# Minibinder mutations against an RNA pyrophosphohydrolase

The target is an RNA pyrophosphohydrolase from Burkholderiaceae, or possibly one domain of it.

Target sequence: MAWIANNRKGTNSSGVKVSLHVDNESYICRLRKKVGRDLILSPSVAAVIHDHEGKLLLQEKSSGEAWSLPAGGIELGESPQEAIFREVMEETGYAIRIHGILGVFGGRRFRYTYPGGDHVEYVVTLFQCKIIGGSGIPSDSETKSTQYFGRHEMPELALPYPKDDLFRPF

The starting minibinder, 64 residues long: MPKFRRSDGELLSVDEVFLVHRDKLKARGVDPSAASGDPEERRRHRRRLIRVLARAAVAELEEE

The two are predicted to dock like this:
């Protein structure tokens, strides 16, 4: 019942209590069974999606966790482009087109410790994306809602992406 | 690029996207019409459908 235990908050590199979702069938979860709690690198992708007013799409998990970008780990056999398409569709119900890479982020400031003590350091490719389809109804059971936020309305995010990269014009 | 909109311009739901693209999905080994009573098996099946659709969508962009 690993996914039931994941509703507790972990700790990011700034000491902030925040939850990040992990799928018990994911590559990273299977890797953990082999390597224990040691710090590992997690190749990941995240999407920047704006509405017609330039507001940023964020998602909220059902556990009442902090707002986050649509994001997740790259699975074995996926390209980063395939991974971001899949993650956005699962988490938001949208199909997207990739317009470019806004940046690749990582290092000590992108570390997270799960409630069970698992240590991860994310390497995140941040994609600029545009919605081309989908209903906006998430297909995963853990996403509570999505909402667009203006630059000055931004909630605190779990990972420290520079705000200029989140609101870069097309 | 796979179809994600109806003829009236409205966005298709995820389930409608699967049905619109069922021939492509079936050709790649997953049938969106396959019934399962088990909720966990339905979730796994849905993840497979999304992964196959993602590969198809990215492959079509790269052929341009």
């Amino acid at each position: 019942m690993a996914w039931i235990a994941n509703n507790r908050k972990g700790t990011n590199s700034s000491g902030v209590k925040v939850s990040l979702h992990v799928d018990n069938e994911s590559y990273i979860c299977r890797l953990r069974k082999k390597v224990g709690r040691d710090l590992i690198l997690s190749p990941s992708v995240a999407a920047v999606i704006h509405d017609h007013e330039g507001k940023l799409l964020l998602q909220e998990k059902s556990s009442g966790e902090a707002w986050s970008l649509p994001a997740g780990g790259i699975e074995l056999g996926e390209s980063p482009q395939e991974a971001i398409f899949r993650e956005v569709m699962e988490e938001t119900g949208y199909a997207i087109r990739i317009h470019g890479i806004l940046g690749v982020f990582g290092g000590r400031r992108f570390r997270y410790t799960y409630p069970g003590g698992d240590h991860v350091e994310y390497v995140v490719t941040l994609f600029q994306c545009k919605i081309i389809g989908g209903s906006g109804i998430p297909s995963d059971s853990e996403t509570k809602s999505t909402q667009y936020f203006g630059r000055h309305e931004m909630p605190e995010l779990a990972l420290p992406y520079p705000k200029d990269d989140l609101f870069r014009p097309f | 690029m796979p179809k994600f909109r109806r003829s009236d311009g409205e966005l298709l739901s995820v389930d409608e996207v699967f049905l619109v693209h069922r021939d492509k999905l079936k050709a790649r080994g997953v049938d969106p019409s396959a019934a399962s009573g088990d909720p966990e098996e339905r979730r796994r099946h849905r993840r497979r459908l999304i992964r196959v659709l993602a590969r198809a969508a990215v492959a079509e962009l790269e052929e341009e």

The site on the target includes a helix bearing Gln81, Glu82, Phe85, Arg86, Met89 and Glu90, strand segments around Ala95 and Ile132, and nearby loops. All structures and binding effects here come from computational prediction, with none measured in a laboratory. Each round mutates the current lead, meaning the best design so far.

## Arginine 51 to tryptophan

The starting design has no reliable pose, so the contacts of its Arg51, in the second helix, are unknown. Does tryptophan here reduce predicted affinity?

Yes, it reduces it, and the starting design stays. The variant cannot be placed reliably either, leaving no contacts to explain the drop.

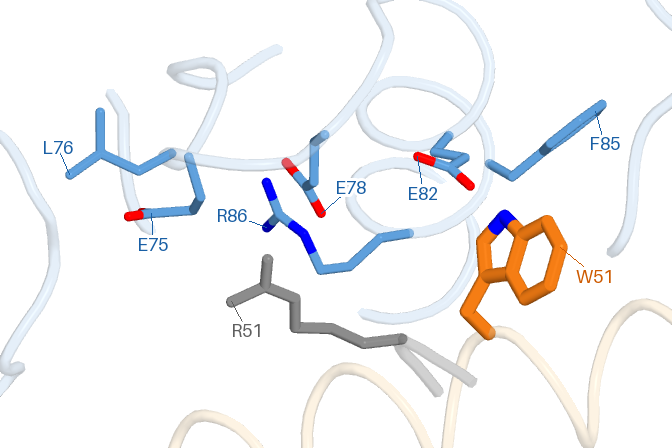
Arginine 51 (gray) to tryptophan (orange), with target residues in blue, including Leu76, Glu82 and Arg86. Each close-up shows one of several predicted models, with close polar atoms joined by dashes; a bond that most other predictions lack is treated as absent in the text.

## Valine 17 to isoleucine

The binder's Val17, in the first helix, likewise has no known contacts. With isoleucine, is the predicted binder better, worse or equivalent?

Far better, and it becomes the current lead. A credible pose appears, with Ile17 just grazing the target's Met89, Ala95 and Gly134. Such light contact hardly explains the gain; the extra carbon may help the binder's own packing.

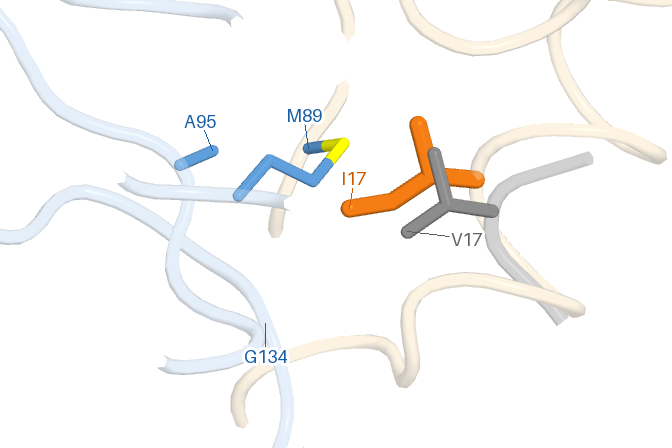
Valine 17 to isoleucine, beside target Met89, Ala95 and Gly134.

## Leucine 12 to isoleucine

The binder's loop residue Leu12 forms a backbone-to-backbone hydrogen bond with the target's Gly134. Where does the isoleucine variant land relative to the current lead?

Below it in the prediction, so leucine stays. The bond shifts to the target's Ser135, and binder Arg5 gains one to the backbone of target Ile132. Branching nearer the backbone may disturb the loop's alignment.

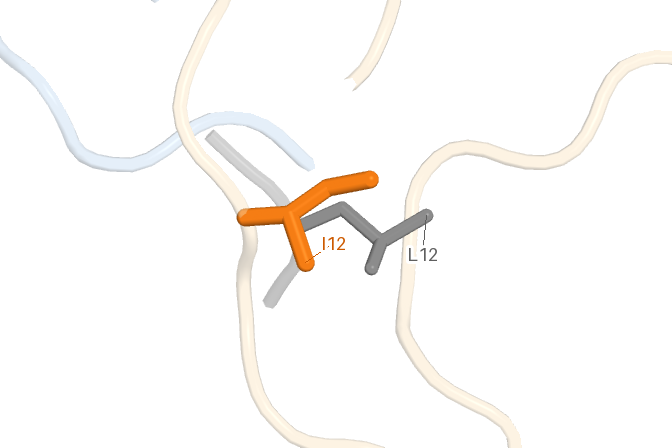
Leucine 12 to isoleucine, with no target residue near enough to show.

## Leucine 53 to isoleucine

Leu53, in the binder's second helix, rests against the target's Phe85 and Met89. Is the isoleucine variant expected to bind worse?

Yes, worse, and it is set aside. Ile53 keeps Phe85 but loses Met89. Among other changes, the salt bridge from binder Glu64 to target Arg97 disappears, suggesting that the new shape shifts how the helix sits.

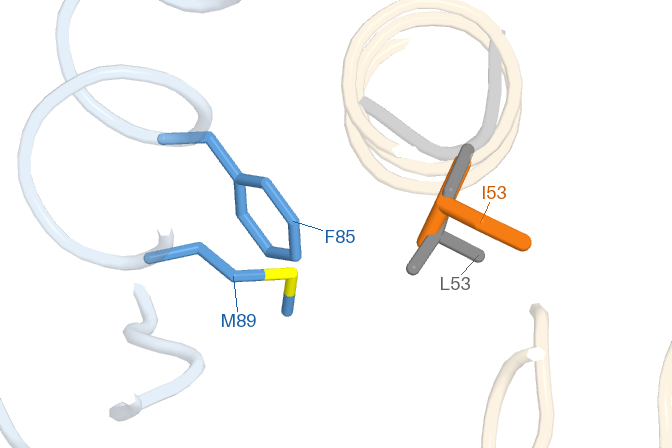
Leucine 53 to isoleucine, with target Phe85 and Met89.

## Leucine 11 to valine and arginine 55 to tyrosine

The binder's loop residue Leu11 lies against target Gly133 and Gly134. Its helical Arg55 forms a salt bridge with target Glu82 and a hydrogen bond to the Gly77 backbone. Do valine and tyrosine, respectively, improve or spoil predicted binding?

They spoil it badly, and neither is kept. No reliable pose remains. Losing the charge pair or shortening the loop side chain could each be responsible.

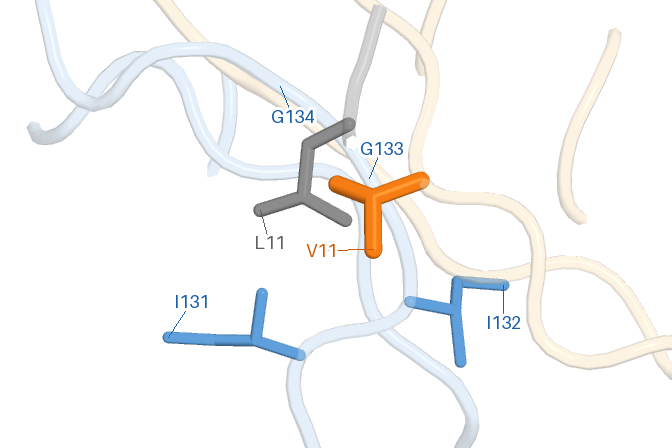
Leucine 11 to valine, overlaid on the earlier design's pose beside target Ile131 through Gly134.

## Arginine 47 to lysine and isoleucine 50 to glutamate

On the binder's second helix, Arg47 pairs with target Asp23 and Glu90, close to the like-charged Arg86. Binder Ile50 nestles against target Arg86, Met89 and Glu90. What do lysine at 47 and glutamate at 50 do to the complex's predicted strength?

They weaken it greatly, and both are dropped. The pose becomes uncertain. Putting an acid beside Met89 and Glu90 is a plausible cause, although neither mutation is tested alone.

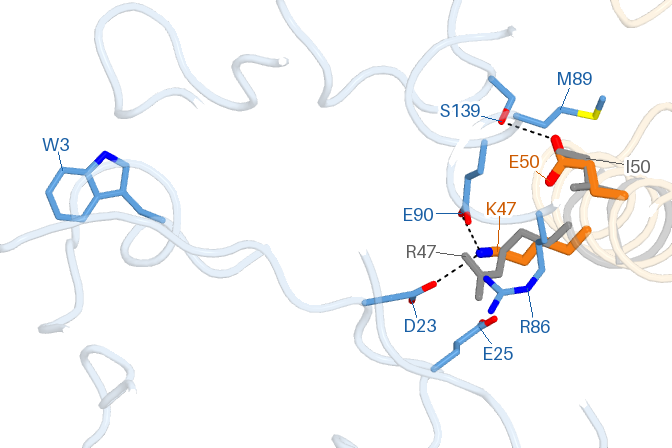
Arginine 47 to lysine and isoleucine 50 to glutamate, with target Asp23, Arg86, Met89 and Glu90.

## Leucine 11 to phenylalanine

The binder's Leu11 contacts target Gly133 and Gly134. Does phenylalanine here reduce predicted affinity?

No, it raises it, and this variant becomes the current lead. Phe11 lies along the target's Ile131, Ile132 and Gly133. A broad ring probably covers this nonpolar strand better, especially where glycine leaves the backbone exposed.

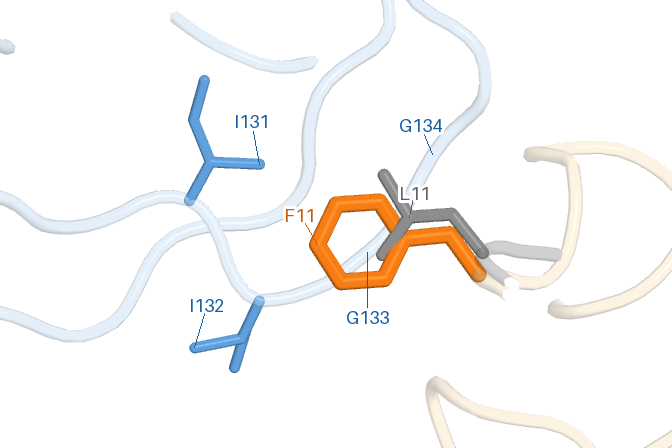
Leucine 11 to phenylalanine, with target Ile131 through Gly134.

## Alanine 54 to valine

Ala54, in the binder's second helix, sits against target Phe85 and Arg86. Does valine make a better, worse or equivalent binder?

A far worse one, by prediction, so alanine stays. Val54 also reaches target Glu82, but binder Leu53 and Ala57 lose Phe85 while Leu61 gains it. Binder Arg51 loses its hydrogen bond to target Leu76. The added bulk probably tilts the helices apart.

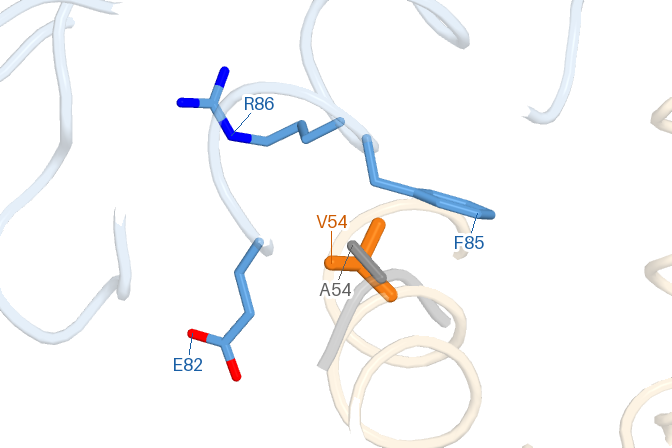
Alanine 54 to valine, with target Glu82, Phe85 and Arg86.

## Glutamate 62 to tyrosine

Glu62, late in the binder's second helix, only brushes target Gln81. Where does the tyrosine variant land against the current lead?

On par in the prediction, and it is not adopted. Tyr62 skims the target's Gln81 and Ile98, apparently too lightly to matter.

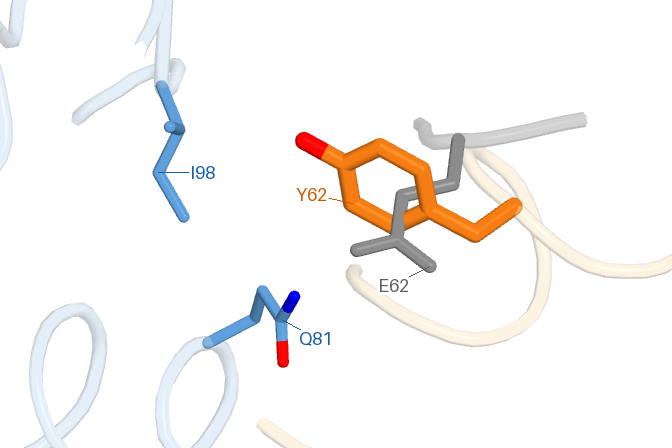
Glutamate 62 to tyrosine, with target Gln81 and Ile98.

## Alanine 56 to isoleucine

Ala56, in the binder's second helix, makes no consistent target contact. Is the isoleucine variant predicted to bind worse?

No, better, and it becomes the current lead. Ile56 makes no lasting contact either, so the interface offers no explanation. Improved packing within the binder is one possibility.

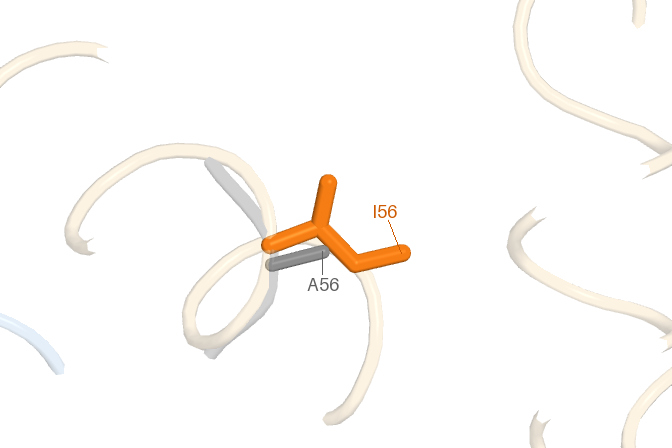
Alanine 56 to isoleucine, with no target residue within drawing range.

## Phenylalanine 11 to histidine and glutamate 40 to arginine

The binder's Phe11 covers target Ile131 through Gly133, while its helical Glu40 sits near another acid, target Glu25. What do histidine at 11 and arginine at 40 do to modelled binding strength?

Nothing notable, so neither is kept. His11 loses Ile131 but hydrogen-bonds to the target's Gly134 backbone. Arg40 only grazes Glu25, which gains a salt bridge with binder Arg44. Gains and losses may cancel, or both mutations may be neutral.

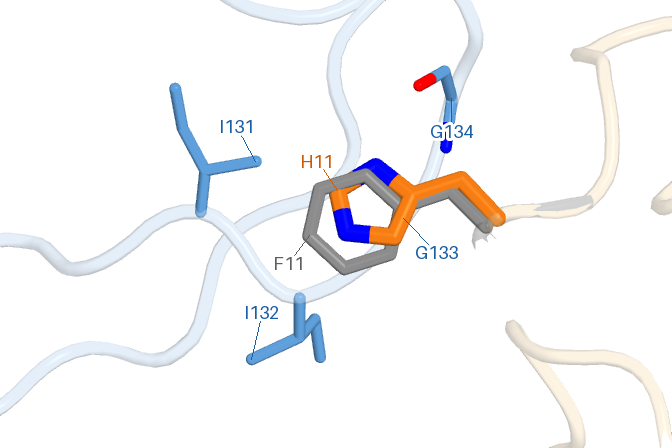
Phenylalanine 11 to histidine, with target Ile131 through Gly134.

## Valine 14 to leucine

Val14, in the binder's first helix, fits against target Met89 and Gly93. What does leucine do to the predicted strength of the complex?

It weakens it, and valine stays. Leu14 holds Met89 but loses Gly93, while binder Phe11 picks up target Gly134. The longer side chain seems to fit this spot less snugly.

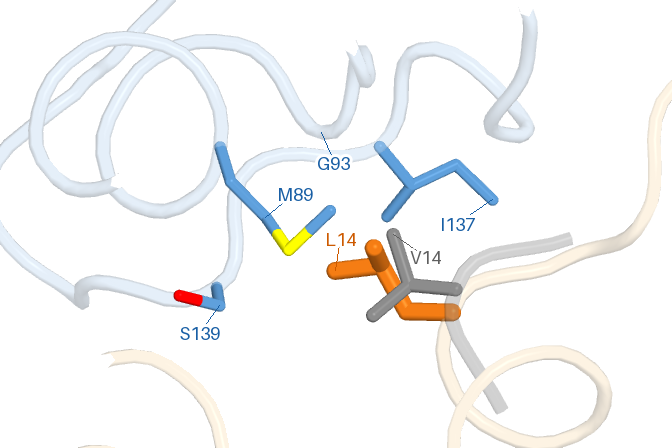
Valine 14 to leucine, with target residues including Met89 and Gly93.

## Leucine 12 to tyrosine

The binder's Leu12 bonds through its backbone to that of target Gly134. Does tyrosine reduce predicted affinity?

No, it leaves it about the same, and the current lead stands. Tyr12 preserves the bond. Unlike isoleucine, tyrosine does not branch at its first side-chain carbon, which may be why the loop tolerates it.

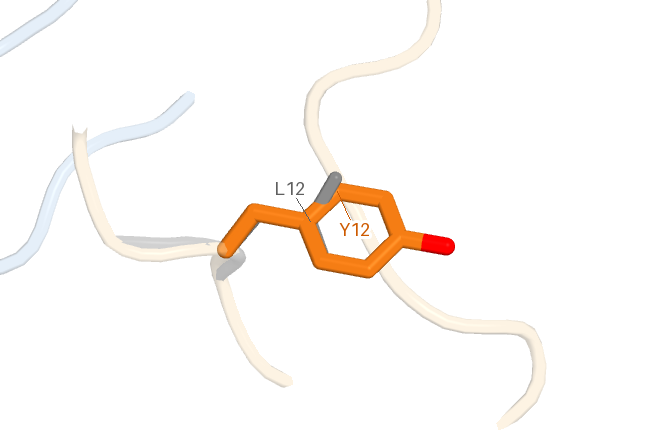
Leucine 12 to tyrosine, with no target residue close enough to appear.

## Arginine 47 to asparagine

In the current lead, Arg47 forms a salt bridge with target Asp23. Is the asparagine variant a better, worse or equivalent binder?

Equivalent, as modelled, and arginine stays. Asn47 gives up the bridge and merely brushes target Glu90. The charge pair may be worth little because water competes for both partners.

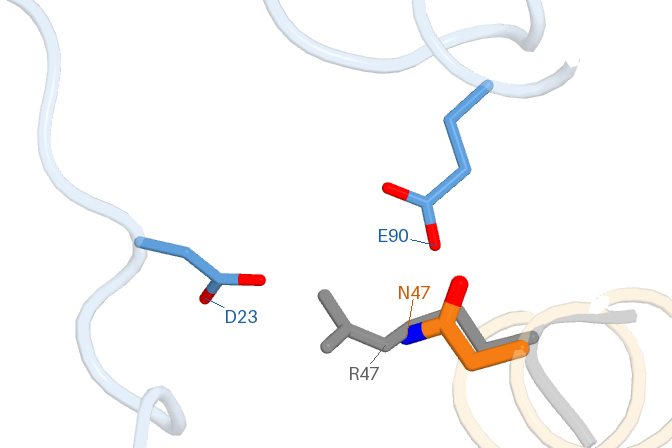
Arginine 47 to asparagine, with target Asp23 and Glu90.

## Alanine 54 to tyrosine

The binder's Ala54 now touches target Glu82, Phe85 and Arg86. Where does the tyrosine variant land relative to the current lead?

Far below it in the prediction, and it is discarded. Tyr54 meets target Gln81, Glu82 and Phe85. Although some contacts form elsewhere, binder Phe4, Ile50 and Arg51 lose their packing with target Phe85, Glu90 and Arg86, respectively. As with valine, there appears to be too little room.

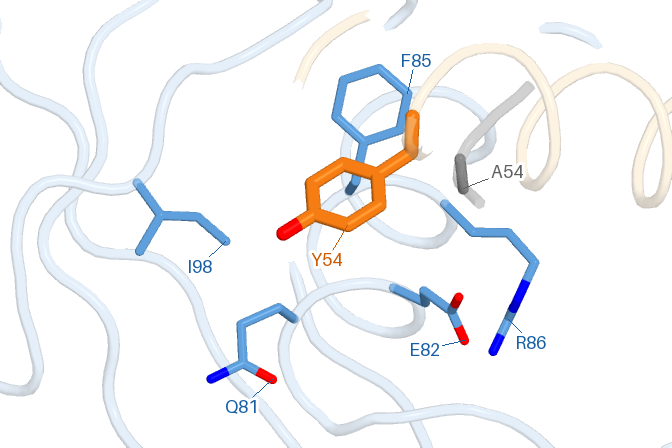
Alanine 54 to tyrosine, with target Gln81, Glu82, Phe85 and Arg86.

## Arginine 43 to histidine

Arg43, in the binder's second helix, forms a salt bridge with target Glu25. Is the histidine variant expected to bind worse?

No, about equally, and the current lead is unchanged. His43 has no persistent target contact, suggesting that this bridge is also dispensable.

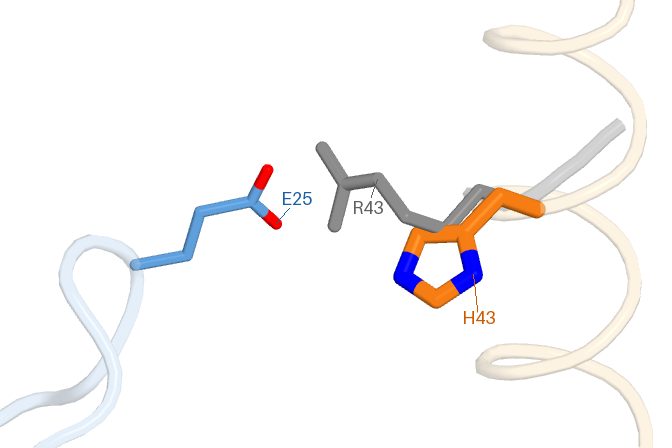
Arginine 43 to histidine, with target Glu25.

## Alanine 57 to leucine and glutamate 63 to alanine

In the binder's second helix, Ala57 touches target Phe85, while Glu63 has no regular target partner. Do leucine at 57 and alanine at 63 improve or spoil predicted binding?

They improve it, and both enter the current lead. Leu57 contacts Phe85, as does binder Val58 now, while binder Phe4 and Leu53 lose that ring. Ala63 still has no partner. Leucine may cover the ring better, but the credit cannot be divided between the mutations.

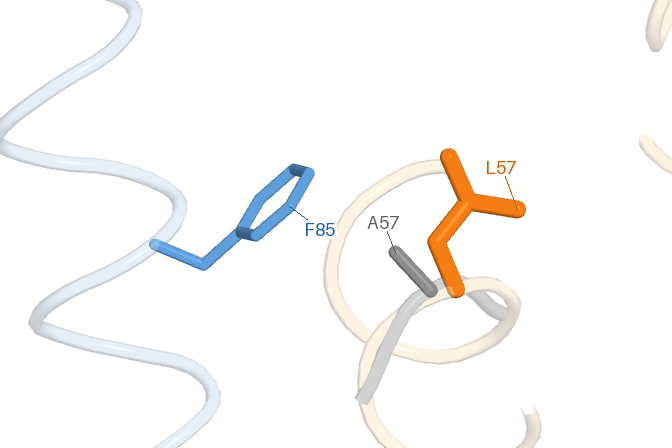
Alanine 57 to leucine, with target Phe85.

## Arginine 51 to lysine

The binder's Arg51 hydrogen-bonds to the backbone of target Leu76 and leans on target Arg86. What does lysine do to the complex's computed strength?

Nothing notable, so arginine stays. Lys51 keeps the Arg86 contact without the hydrogen bond. A long, flexible, charged side chain may suffice, consistent with tryptophan's poorer showing in the starting design.

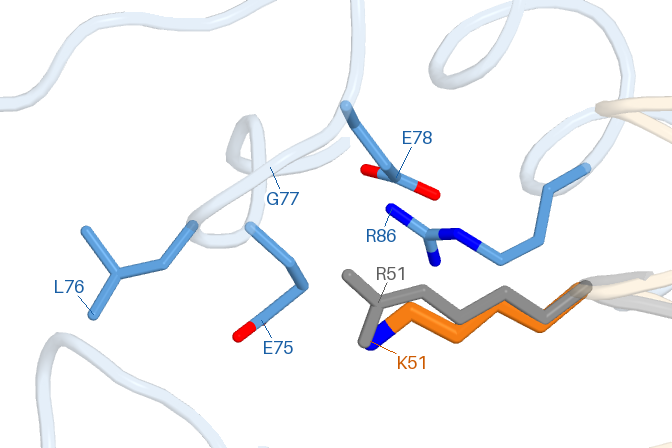
Arginine 51 to lysine, with target residues including Leu76 and Arg86.

## Phenylalanine 4 to asparagine

The binder's loop residue Phe4 presses against target Ala95, Ile132 and Gly133. Does asparagine reduce predicted affinity?

Yes, sharply, and phenylalanine stays. Asn4 hydrogen-bonds to the Ile132 backbone, and binder Leu53 regains target Phe85. Neither seems to make up for the ring's lost nonpolar packing.

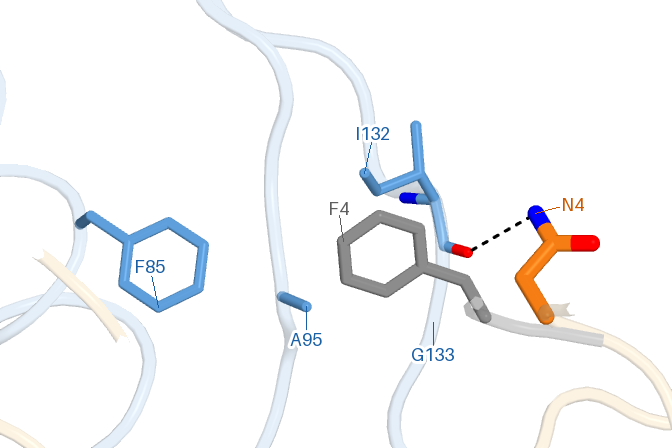
Phenylalanine 4 to asparagine, with target Phe85, Ala95, Ile132 and Gly133.

## The best design and what the target favors

The best design of the series carries valine 17 to isoleucine, leucine 11 to phenylalanine, alanine 56 to isoleucine, alanine 57 to leucine and glutamate 63 to alanine. It ranks far above the start and has a confidently predicted interface.

Its sequence: MPKFRRSDGEFLSVDEIFLVHRDKLKARGVDPSAASGDPEERRRHRRRLIRVLARILVAELEAE

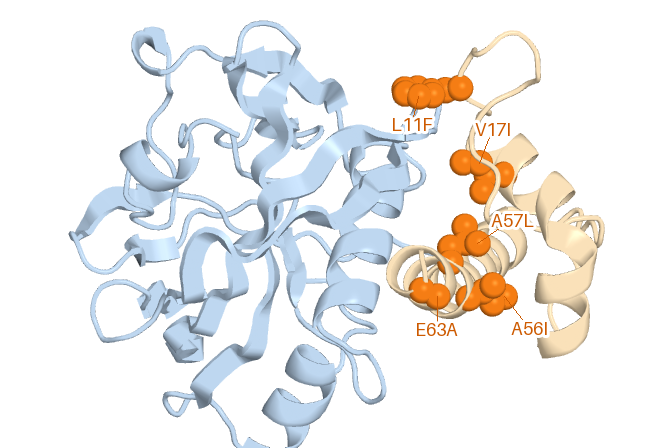
The whole final complex, with the target pale blue, the binder pale orange and side chains that differ from the start as orange spheres.

Along the target's Ile131 to Gly133 strand, the predictions favor rings at binder positions 4 and 11, with position 12 keeping its backbone bond to target Gly134. Around the target's Phe85 and Met89, they favor closely fitted nonpolar side chains: the binder's Val14, Ile50, Leu53 and Leu57, plus a small alanine at 54. The evidence for positions 50 and 57 comes only from paired mutations. Isoleucines at binder positions 17 and 56 help despite little or no target contact.

The best design meets target acids with arginines. Its Arg43, Arg47 and Arg51 each tolerate a replacement, whereas Arg55, paired with target Glu82, is prudent to keep, though never tested alone. The predictions disfavor extra bulk at binder positions 14 and 54, isoleucine at 12 or 53, tryptophan at 51, a small polar residue at 4 and, probably, an acid at 50.